The target was the chemotaxis protein CheW from Bacillaceae.

Target sequence: MKRTFIIFKARGAEYGIDLQKVVSIERNSKVTTLPQVPDYMVGIVSIRGKVIPVIDSNFLLFQKYLQGEEEPRYILLEVQGSTIALMVESTNEILEIEDSLIKPVEMMNANYWIEGVALKGDRIISIIDSGEMISTIRDIKHIQKELLFSEEIQSVI

Starting minibinder sequence: SLDKLYKEQQFGILIAVLKLILENPIDPSEKLKKDIKKMVIELSDEHFELFKKFAKSVKDEKGKKLMKEFIKAREDYLKQ

Predicted structure:
Amino acid sequence: MKRTFIIFKARGAEYGIDLQKVVSIERNSKVTTLPQVPDYMVGIVSIRGKVIPVIDSNFLLFQKYLQGEEEPRYILLEVQGSTIALMVESTNEILEIEDSLIKPVEMMNANYWIEGVALKGDRIISIIDSGEMISTIRDIKHIQKELLFSEEIQSVI
Amino acid sequence: SLDKLYKEQQFGILIAVLKLILENPIDPSEKLKKDIKKMVIELSDEHFELFKKFAKSVKDEKGKKLMKEFIKAREDYLKQ
């Protein structure tokens, strides 16, 4: 059985997120920065009337902020009935990969988000379990609810 | 710590890549070999010892040659 992934880059490596978890991919979104947010959070965007928290993928993966990217992409993910935007360096590729060609990554830590690796020619594609990755960020629904009551968010709505 | 988690992630990815190459005996391109060498060079000393144990378990002669090549790349880098 084949799975379809959106491919993004982070610190020179390639990662895949299952396309079934993706609501949309946005560019040129105006991110509103907010004070007193968790360090993994960039701010918010308003997309089709919805306020969506923006998360820095580089910070989640490496504890380092995304730098030098002029036109980042935003991968909107469905998590626990809420939508979040994952800010990534770049993404314009969709790959189909046979499930049998994804080699599981064997780790002892339950908080590890890389479910497997595939090779596409000479490319190493690390498959992220997006549900696991986002579940380790504090309660997303709680964060989104708090953002709706923020003075800065009210001015954007 | 996220730095420790990142290093565990990179080691896990490296081993998974090597298993893919060895289980499906496709000659890796020079580009892929360069990327693997970079990963091996950047391993912690602890992970490099684990990598060497994995390399010793490789029975295939083509695979053994690859493992020696990756080990040599790190040894050459550390001499500089």
């Amino acid at each position: 059985m084949k799975r379809t992934f959106i491919i993004f880059k982070a610190r020179g490596a390639e990662y895949g997120i299952d396309l079934q978890k993706v609501v949309s991919i946005e560019r040129n979104s105006k991110v509103t920065t907010l004070p007193q947010v968790p360090d993994y959070m960039v701010g918010i965007v308003s997309i089709r009337g919805k306020v969506i928290p923006v998360i820095d993928s580089n910070f989640l993966l490496f504890q380092k902020y995304l730098q030098g990217e002029e036109e980042p992409r935003y991968i909107l993910l469905e998590v626990q009935g809420s939508t979040i935007a994952l800010m990534v360096e770049s993404t314009n590729e969709i790959l189909e990969i046979e499930d049998s060609l994804i080699k599981p990554v064997e780790m002892m830590n339950a908080n590890y988000w890389i479910e497997g690796v595939a090779l596409k020619g000479d490319r190493i594609i690390s498959i992220i379990d997006s549900g696991e990755m986002i579940s380790t960020i504090r309660d997303i629904k709680h964060i989104q609810k708090e953002l709706l009551f923020s003075e800065e968010i009210q001015s954007v709505i | 710590s996220l730095d420790k988690l990142y290093k565990e992630q990179q080691f896990g990815i490296l081993i998974a890549v090597l298993k893919l190459i060895l289980e499906n005996p496709i000659d890796p391109s020079e580009k892929l070999k360069k990327d693997i060498k970079k990963m091996v060079i950047e391993l912690s000393d602890e992970h490099f010892e684990l990598f060497k144990k994995f390399a010793k378990s490789v029975k295939d002669e083509k695979g053994k040659k690859l493992m020696k090549e990756f080990i040599k790349a790190r040894e050459d880098y550390l001499k500089q």

Binding was never measured, and every structure and outcome described here is a computational prediction.

## Mutant 1: position 16

With aspartate in place of Ala16, in its first helix, the binder came out far behind the starting design, which stayed the baseline. Alanine had rested against the target's Lys103 and Val117, whereas the mutant could not be placed reliably on CheW. The site probably lacked room for a larger side chain, and burying a charge may have added to the cost.

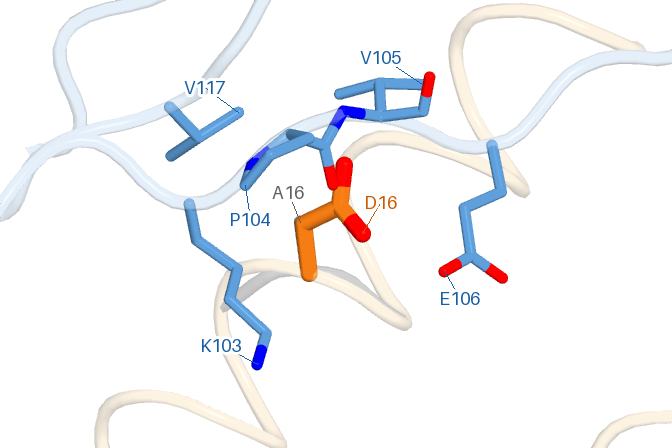
Aspartate (orange) in place of Ala16 (gray), overlaid on the baseline pose near target Lys103 and Val117 (blue). These views use one predicted model apiece and draw its polar contacts as dashes; the discussion ignores those that don't recur across predictions.

## Mutant 2: position 20

Valine in place of the binder's Leu20 lowered predicted affinity. From the first helix, leucine had reached target Lys103, Val117, Ala118 and Leu119, and valine kept only Lys103 and Leu119. It seemed too short to cover this largely nonpolar patch, despite contacts gained by binder Glu8 and Gln9.

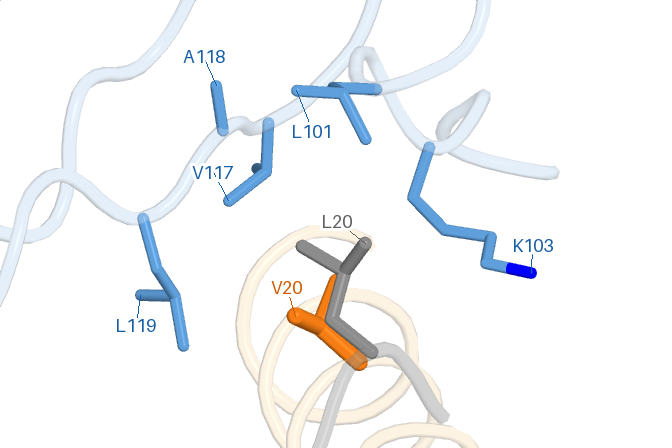
Valine in place of Leu20, with target Lys103, Val117, Ala118 and Leu119.

## Mutant 3: position 13

Leucine in place of Ile13, in the binder's first helix, came out level in the prediction and was not kept. The side chain exchanged target Ile114 and Val117 for Val105, while binder Val17 picked up target Val117. These and other nearby gains and losses may have cancelled out.

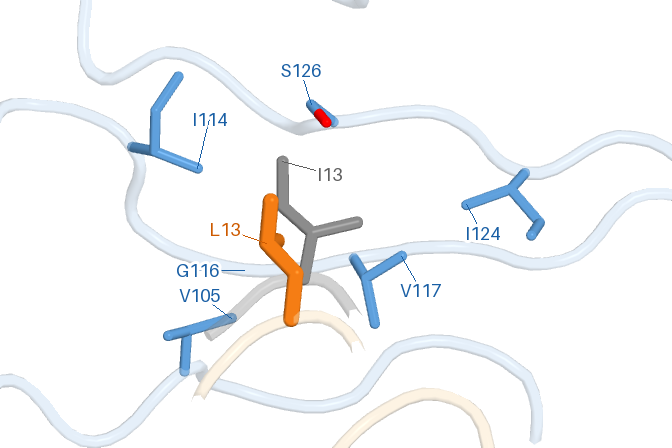
Leucine in place of Ile13, with target Val105, Ile114 and Val117.

## Mutant 4: position 20

Predicted affinity held steady with methionine in place of binder Leu20, and the baseline retained leucine. Methionine met the same target residues, Lys103, Val117, Ala118 and Leu119, suggesting that a flexible nonpolar chain of sufficient reach could do the same job.

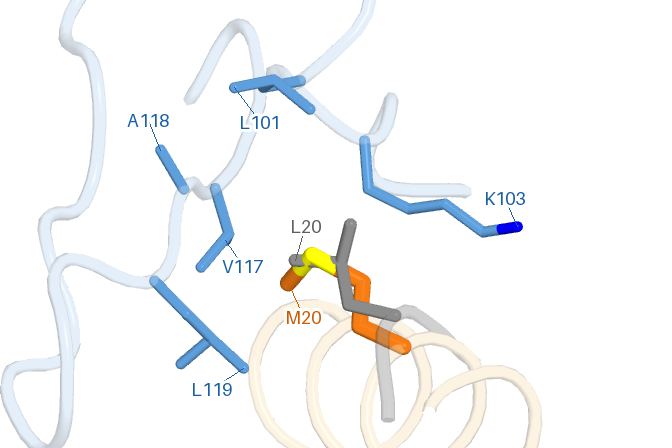
Methionine in place of Leu20, with target Lys103, Val117, Ala118 and Leu119.

## Mutant 5: position 32

Serine in place of Leu32, in the binder's second helix, was expected to hurt badly. Leucine had lain against target Leu119, Asp122 and Ile124, while serine offered only a hydrogen bond to the backbone of Asp122. That was probably poor compensation for uncovering the hydrophobic side chains.

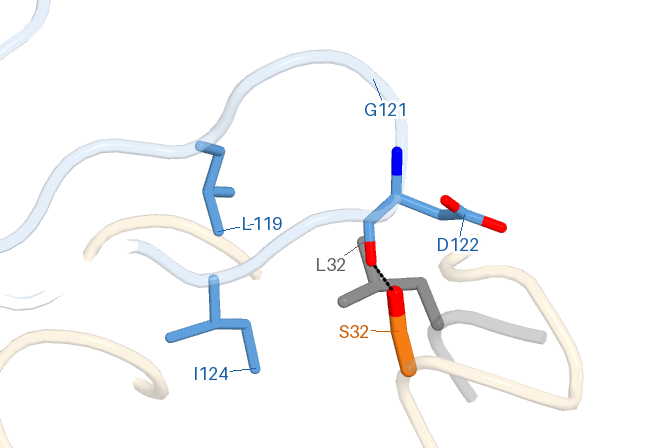
Serine in place of Leu32, with target Leu119, Asp122 and Ile124.

## Mutant 6: position 32

With tyrosine in place of binder Leu32, predicted affinity fell sharply. Tyrosine kept leucine's partners, added target Arg123 and formed a hydrogen bond to the backbone of target Gly121, while binder Leu20 lost target Ala118. The contacts alone did not explain so large a fall, though the ring may have been too bulky to sit comfortably.

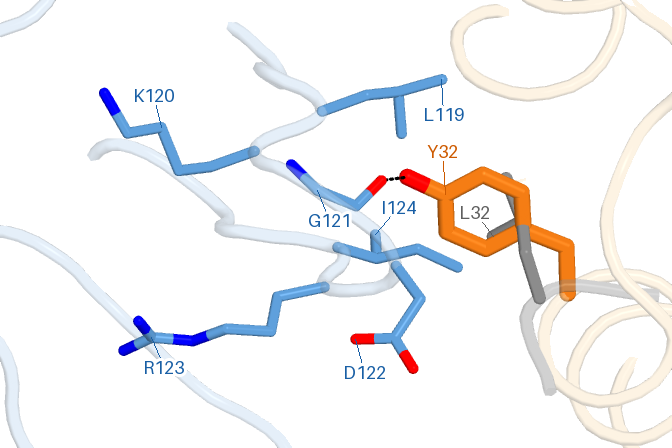
Tyrosine in place of Leu32, with target Leu119, Gly121, Asp122, Arg123 and Ile124.

## Mutant 7: position 20

Tyrosine in place of binder Leu20 came out behind in the prediction. It held on to target Leu119 but gave up Lys103, Val117 and Ala118. A rigid ring with a polar tip apparently could not follow this surface as leucine and methionine had.

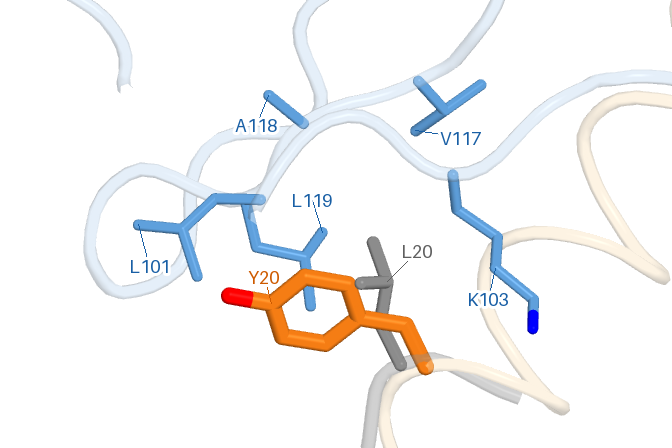
Tyrosine in place of Leu20, with target Lys103, Val117, Ala118 and Leu119.

## Mutant 8: position 5

Alanine in place of Leu5, early in the binder's first helix, was expected neither to help nor to hurt, and the baseline stood. Leucine had only grazed target Asn111, and alanine made no lasting contact, so there was probably little to lose.

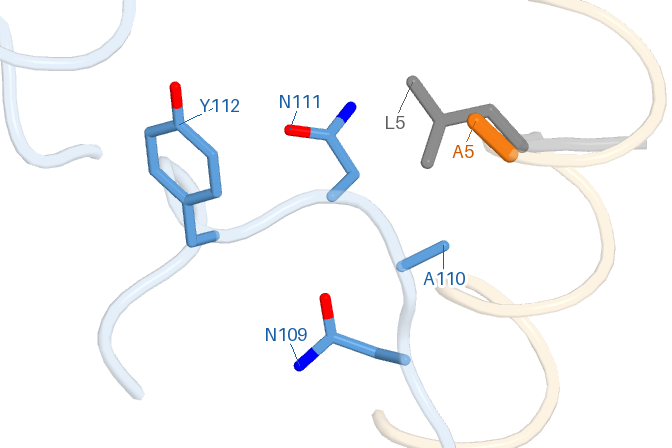
Alanine in place of Leu5, near target Asn109, Asn111 and Tyr112.

## Mutant 9: position 5

Glycine in place of binder Leu5 left predicted affinity about where it was and was not adopted. The faint contact with target Asn111 disappeared. Glycine tends to loosen helices, but no cost was apparent this near the end of the chain.

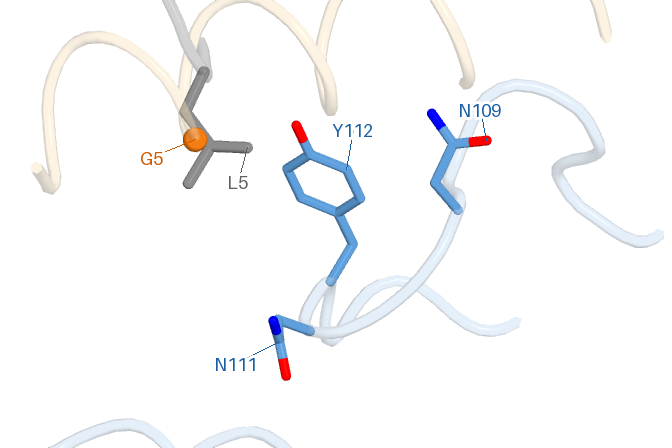
Glycine in place of Leu5, near target Asn109, Asn111 and Tyr112.

## Mutant 10: position 23

The mutant with tyrosine in place of Glu23, in the binder's first helix, drew level in the prediction and was set aside. The salt bridge to target Lys103 was lost, and tyrosine found no stable partner. Either the bridge contributed little, or new contacts from binder Gln9 and Leu20 to target Met107 and Leu101, respectively, offset its loss.

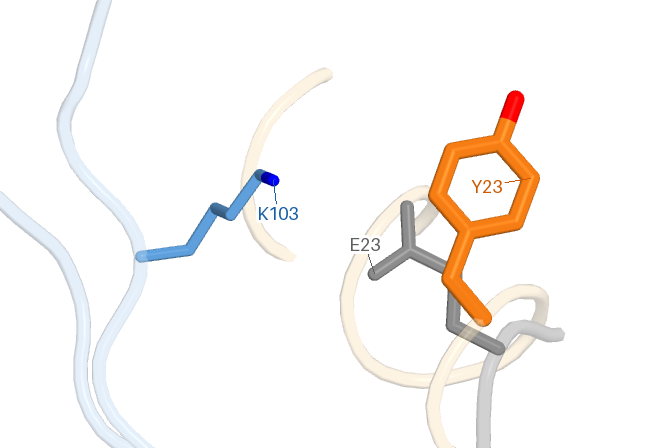
Tyrosine in place of Glu23, near target Lys103.

## Mutant 11: position 16

Leucine in place of binder Ala16 brought a steep fall in predicted affinity. It touched target Lys103 and Val105 but no longer Val117. Binder Leu20 also lost target Val117 and Ala118, and binder Lys19 lost target Lys103. Even uncharged bulk here appeared to push the helix off the target's strand.

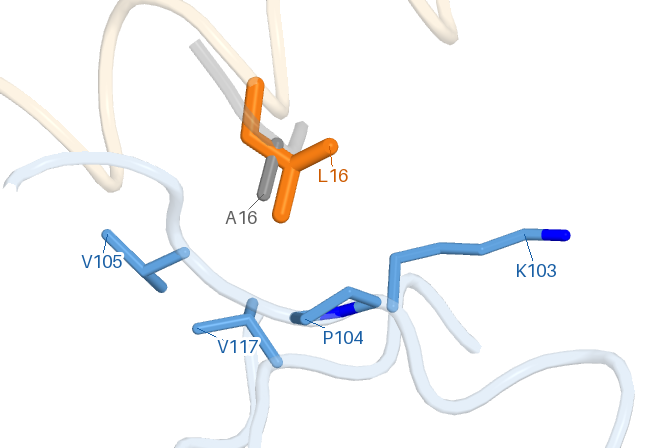
Leucine in place of Ala16, with target Lys103, Val105 and Val117.

## Mutant 12: position 5

Tyrosine in place of binder Leu5 made no appreciable difference to the prediction, so leucine stayed. The ring gained no persistent contact to replace the light touch on target Asn111, although binder Glu8 now met target Ala110. Position 5 seemed indifferent to side chain size.

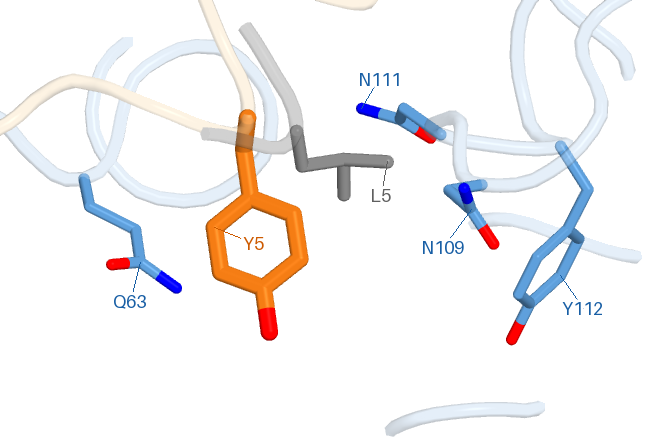
Tyrosine in place of Leu5, near target Gln63, Asn111 and Tyr112.

## Mutant 13: position 16

Tryptophan in place of binder Ala16 came out far behind in the prediction. Where alanine had fitted against target Lys103 and Val117, this mutant had no dependable binding arrangement. Taken with aspartate and leucine, it pointed to a tight limit on size.

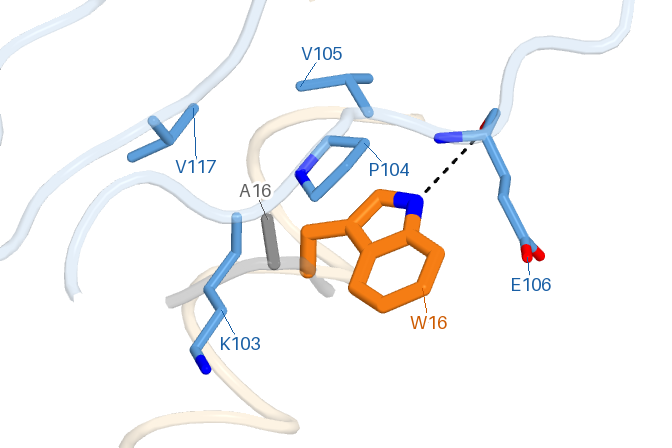
Tryptophan in place of Ala16, overlaid on the baseline pose near target Lys103, Val105 and Val117.

## Mutant 14: position 20

Proline in place of binder Leu20 was expected to hurt severely. Of leucine's target partners only Leu119 remained, and binder Lys19 lost both its contact with target Lys103 and its salt bridge to target Glu106. Proline is short and lacks a backbone amide hydrogen, so it probably combined poor coverage with a distorted helix.

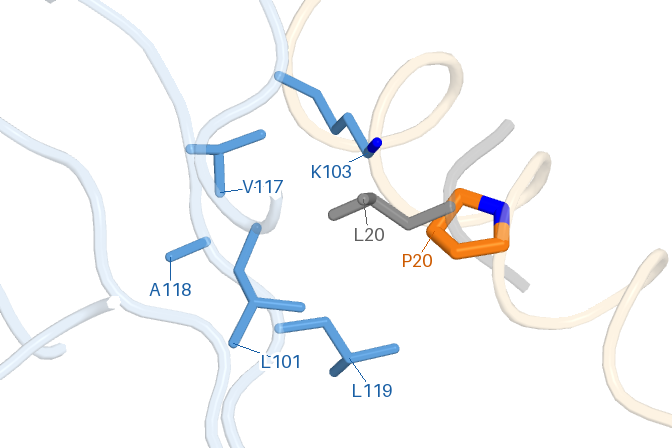
Proline in place of Leu20, with target Lys103, Val117 and Leu119.

## Mutant 15: position 32

Phenylalanine in place of binder Leu32 sent predicted affinity far below the baseline. It still met target Leu119, Asp122 and Ile124, and the loss of binder Lys31's contact with Asp122 hardly accounted for the result. Alongside serine and tyrosine, it suggested that leucine's size and shape mattered as well as its hydrophobicity.

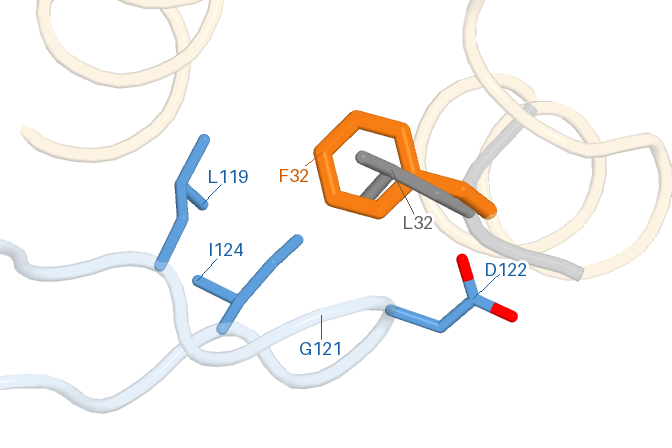
Phenylalanine in place of Leu32, with target Leu119, Asp122 and Ile124.

## Mutant 16: position 36

Valine in place of Ile36, in the binder's second helix, came out ahead in the prediction, and this mutant became the baseline. Neither residue touched the target consistently, so contacts did not explain the gain. The smaller side chain may have altered packing within the binder.

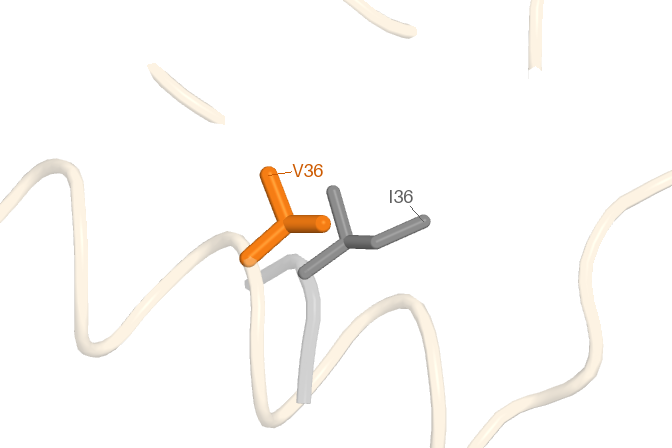
Valine in place of Ile36, with no target residue near enough to draw.

## Mutant 17: position 12

With asparagine in place of Gly12, in the binder's first helix, predicted affinity fell far below that of the Val36 baseline. Glycine had just brushed target Val105 and Met107. Asparagine pressed against both, while binder Leu2 lost target Phe59 and binder Ala16 lost target Lys103. Having no side chain here probably let the helix lie close to the target's loop.

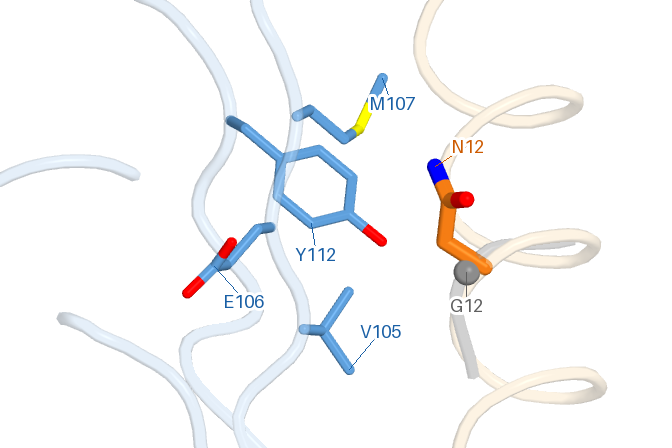
Asparagine in place of Gly12, with target Val105 and Met107.

## Mutant 18: position 6

Alanine in place of Tyr6, in the binder's first helix, raised predicted affinity and was kept along with Val36. Tyrosine had leaned on target Leu61 and Phe62, whereas alanine only skimmed Leu60 through Gln63. Binder Gln10 gained hydrogen bonds to target Tyr15 and the backbone of Leu61. Binder Leu2 moved from target Phe59 and Gln63 to Tyr40, and binder Ala16 lost target Lys103. Removing the ring may have let this end of the helix settle where Gln10 could reach its partners.

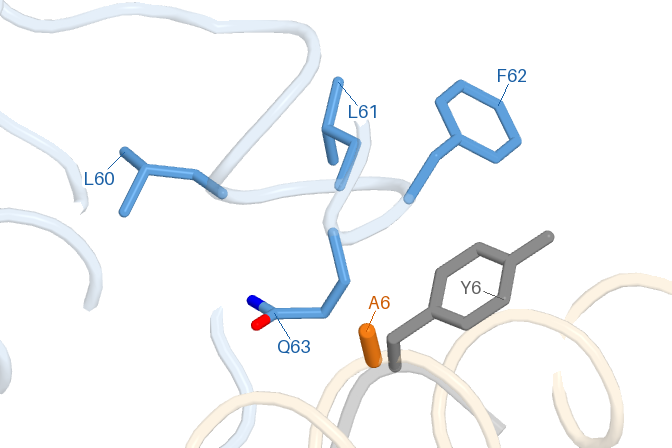
Alanine in place of Tyr6, with target Leu60, Leu61, Phe62 and Gln63.

## The resulting design

The best design carried valine in place of Ile36 and alanine in place of Tyr6, and it came out far ahead of the start, with a confidently predicted interface.

Final sequence: SLDKLAKEQQFGILIAVLKLILENPIDPSEKLKKDVKKMVIELSDEHFELFKKFAKSVKDEKGKKLMKEFIKAREDYLKQ

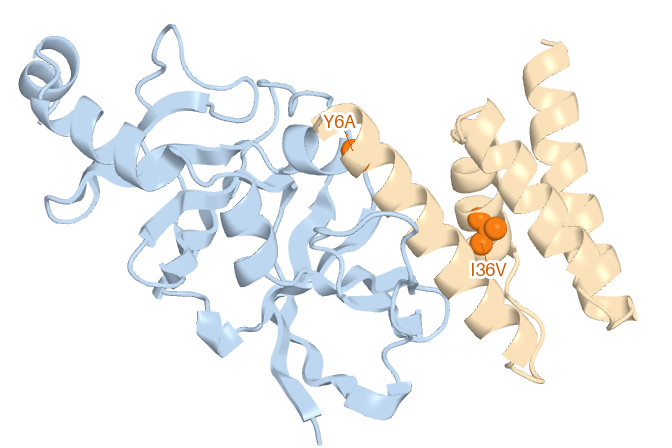
The final complex, with the target pale blue, the binder pale orange, and binder Ala6 and Val36 as orange spheres.

## What the predictions favored

The modelled interface centered on nonpolar side chains covering the target's strands. Binder Ile13 met target Ile114, Val117 and Ser126, and binder Val17 met target Ile124. Binder Leu20 covered target Lys103, Val117 and Leu119, and binder Leu32 covered target Leu119, Asp122 and Ile124. The predictions accepted isoleucine or leucine at position 13 and favored leucine or methionine at 20 over valine, tyrosine and especially proline. At 32 they strongly favored leucine over serine, phenylalanine or tyrosine.

Polar contacts flanked this patch. Binder Gln9 formed a hydrogen bond to the backbone of target Trp113, binder Gln10 bonded to target Tyr15 and Leu61, and binder Glu42 paired with target Arg11, though none of these positions was varied. Binder Glu23 could give up its salt bridge at no evident cost, and position 5 tolerated every change tried.

Elsewhere on the binder, the predictions favored the smaller residue: alanine at 6, glycine at 12, alanine at 16 and, away from the interface, valine at 36. They weighed heavily against every larger side chain tried at 12 and 16, where the helix appeared to need a close approach to CheW.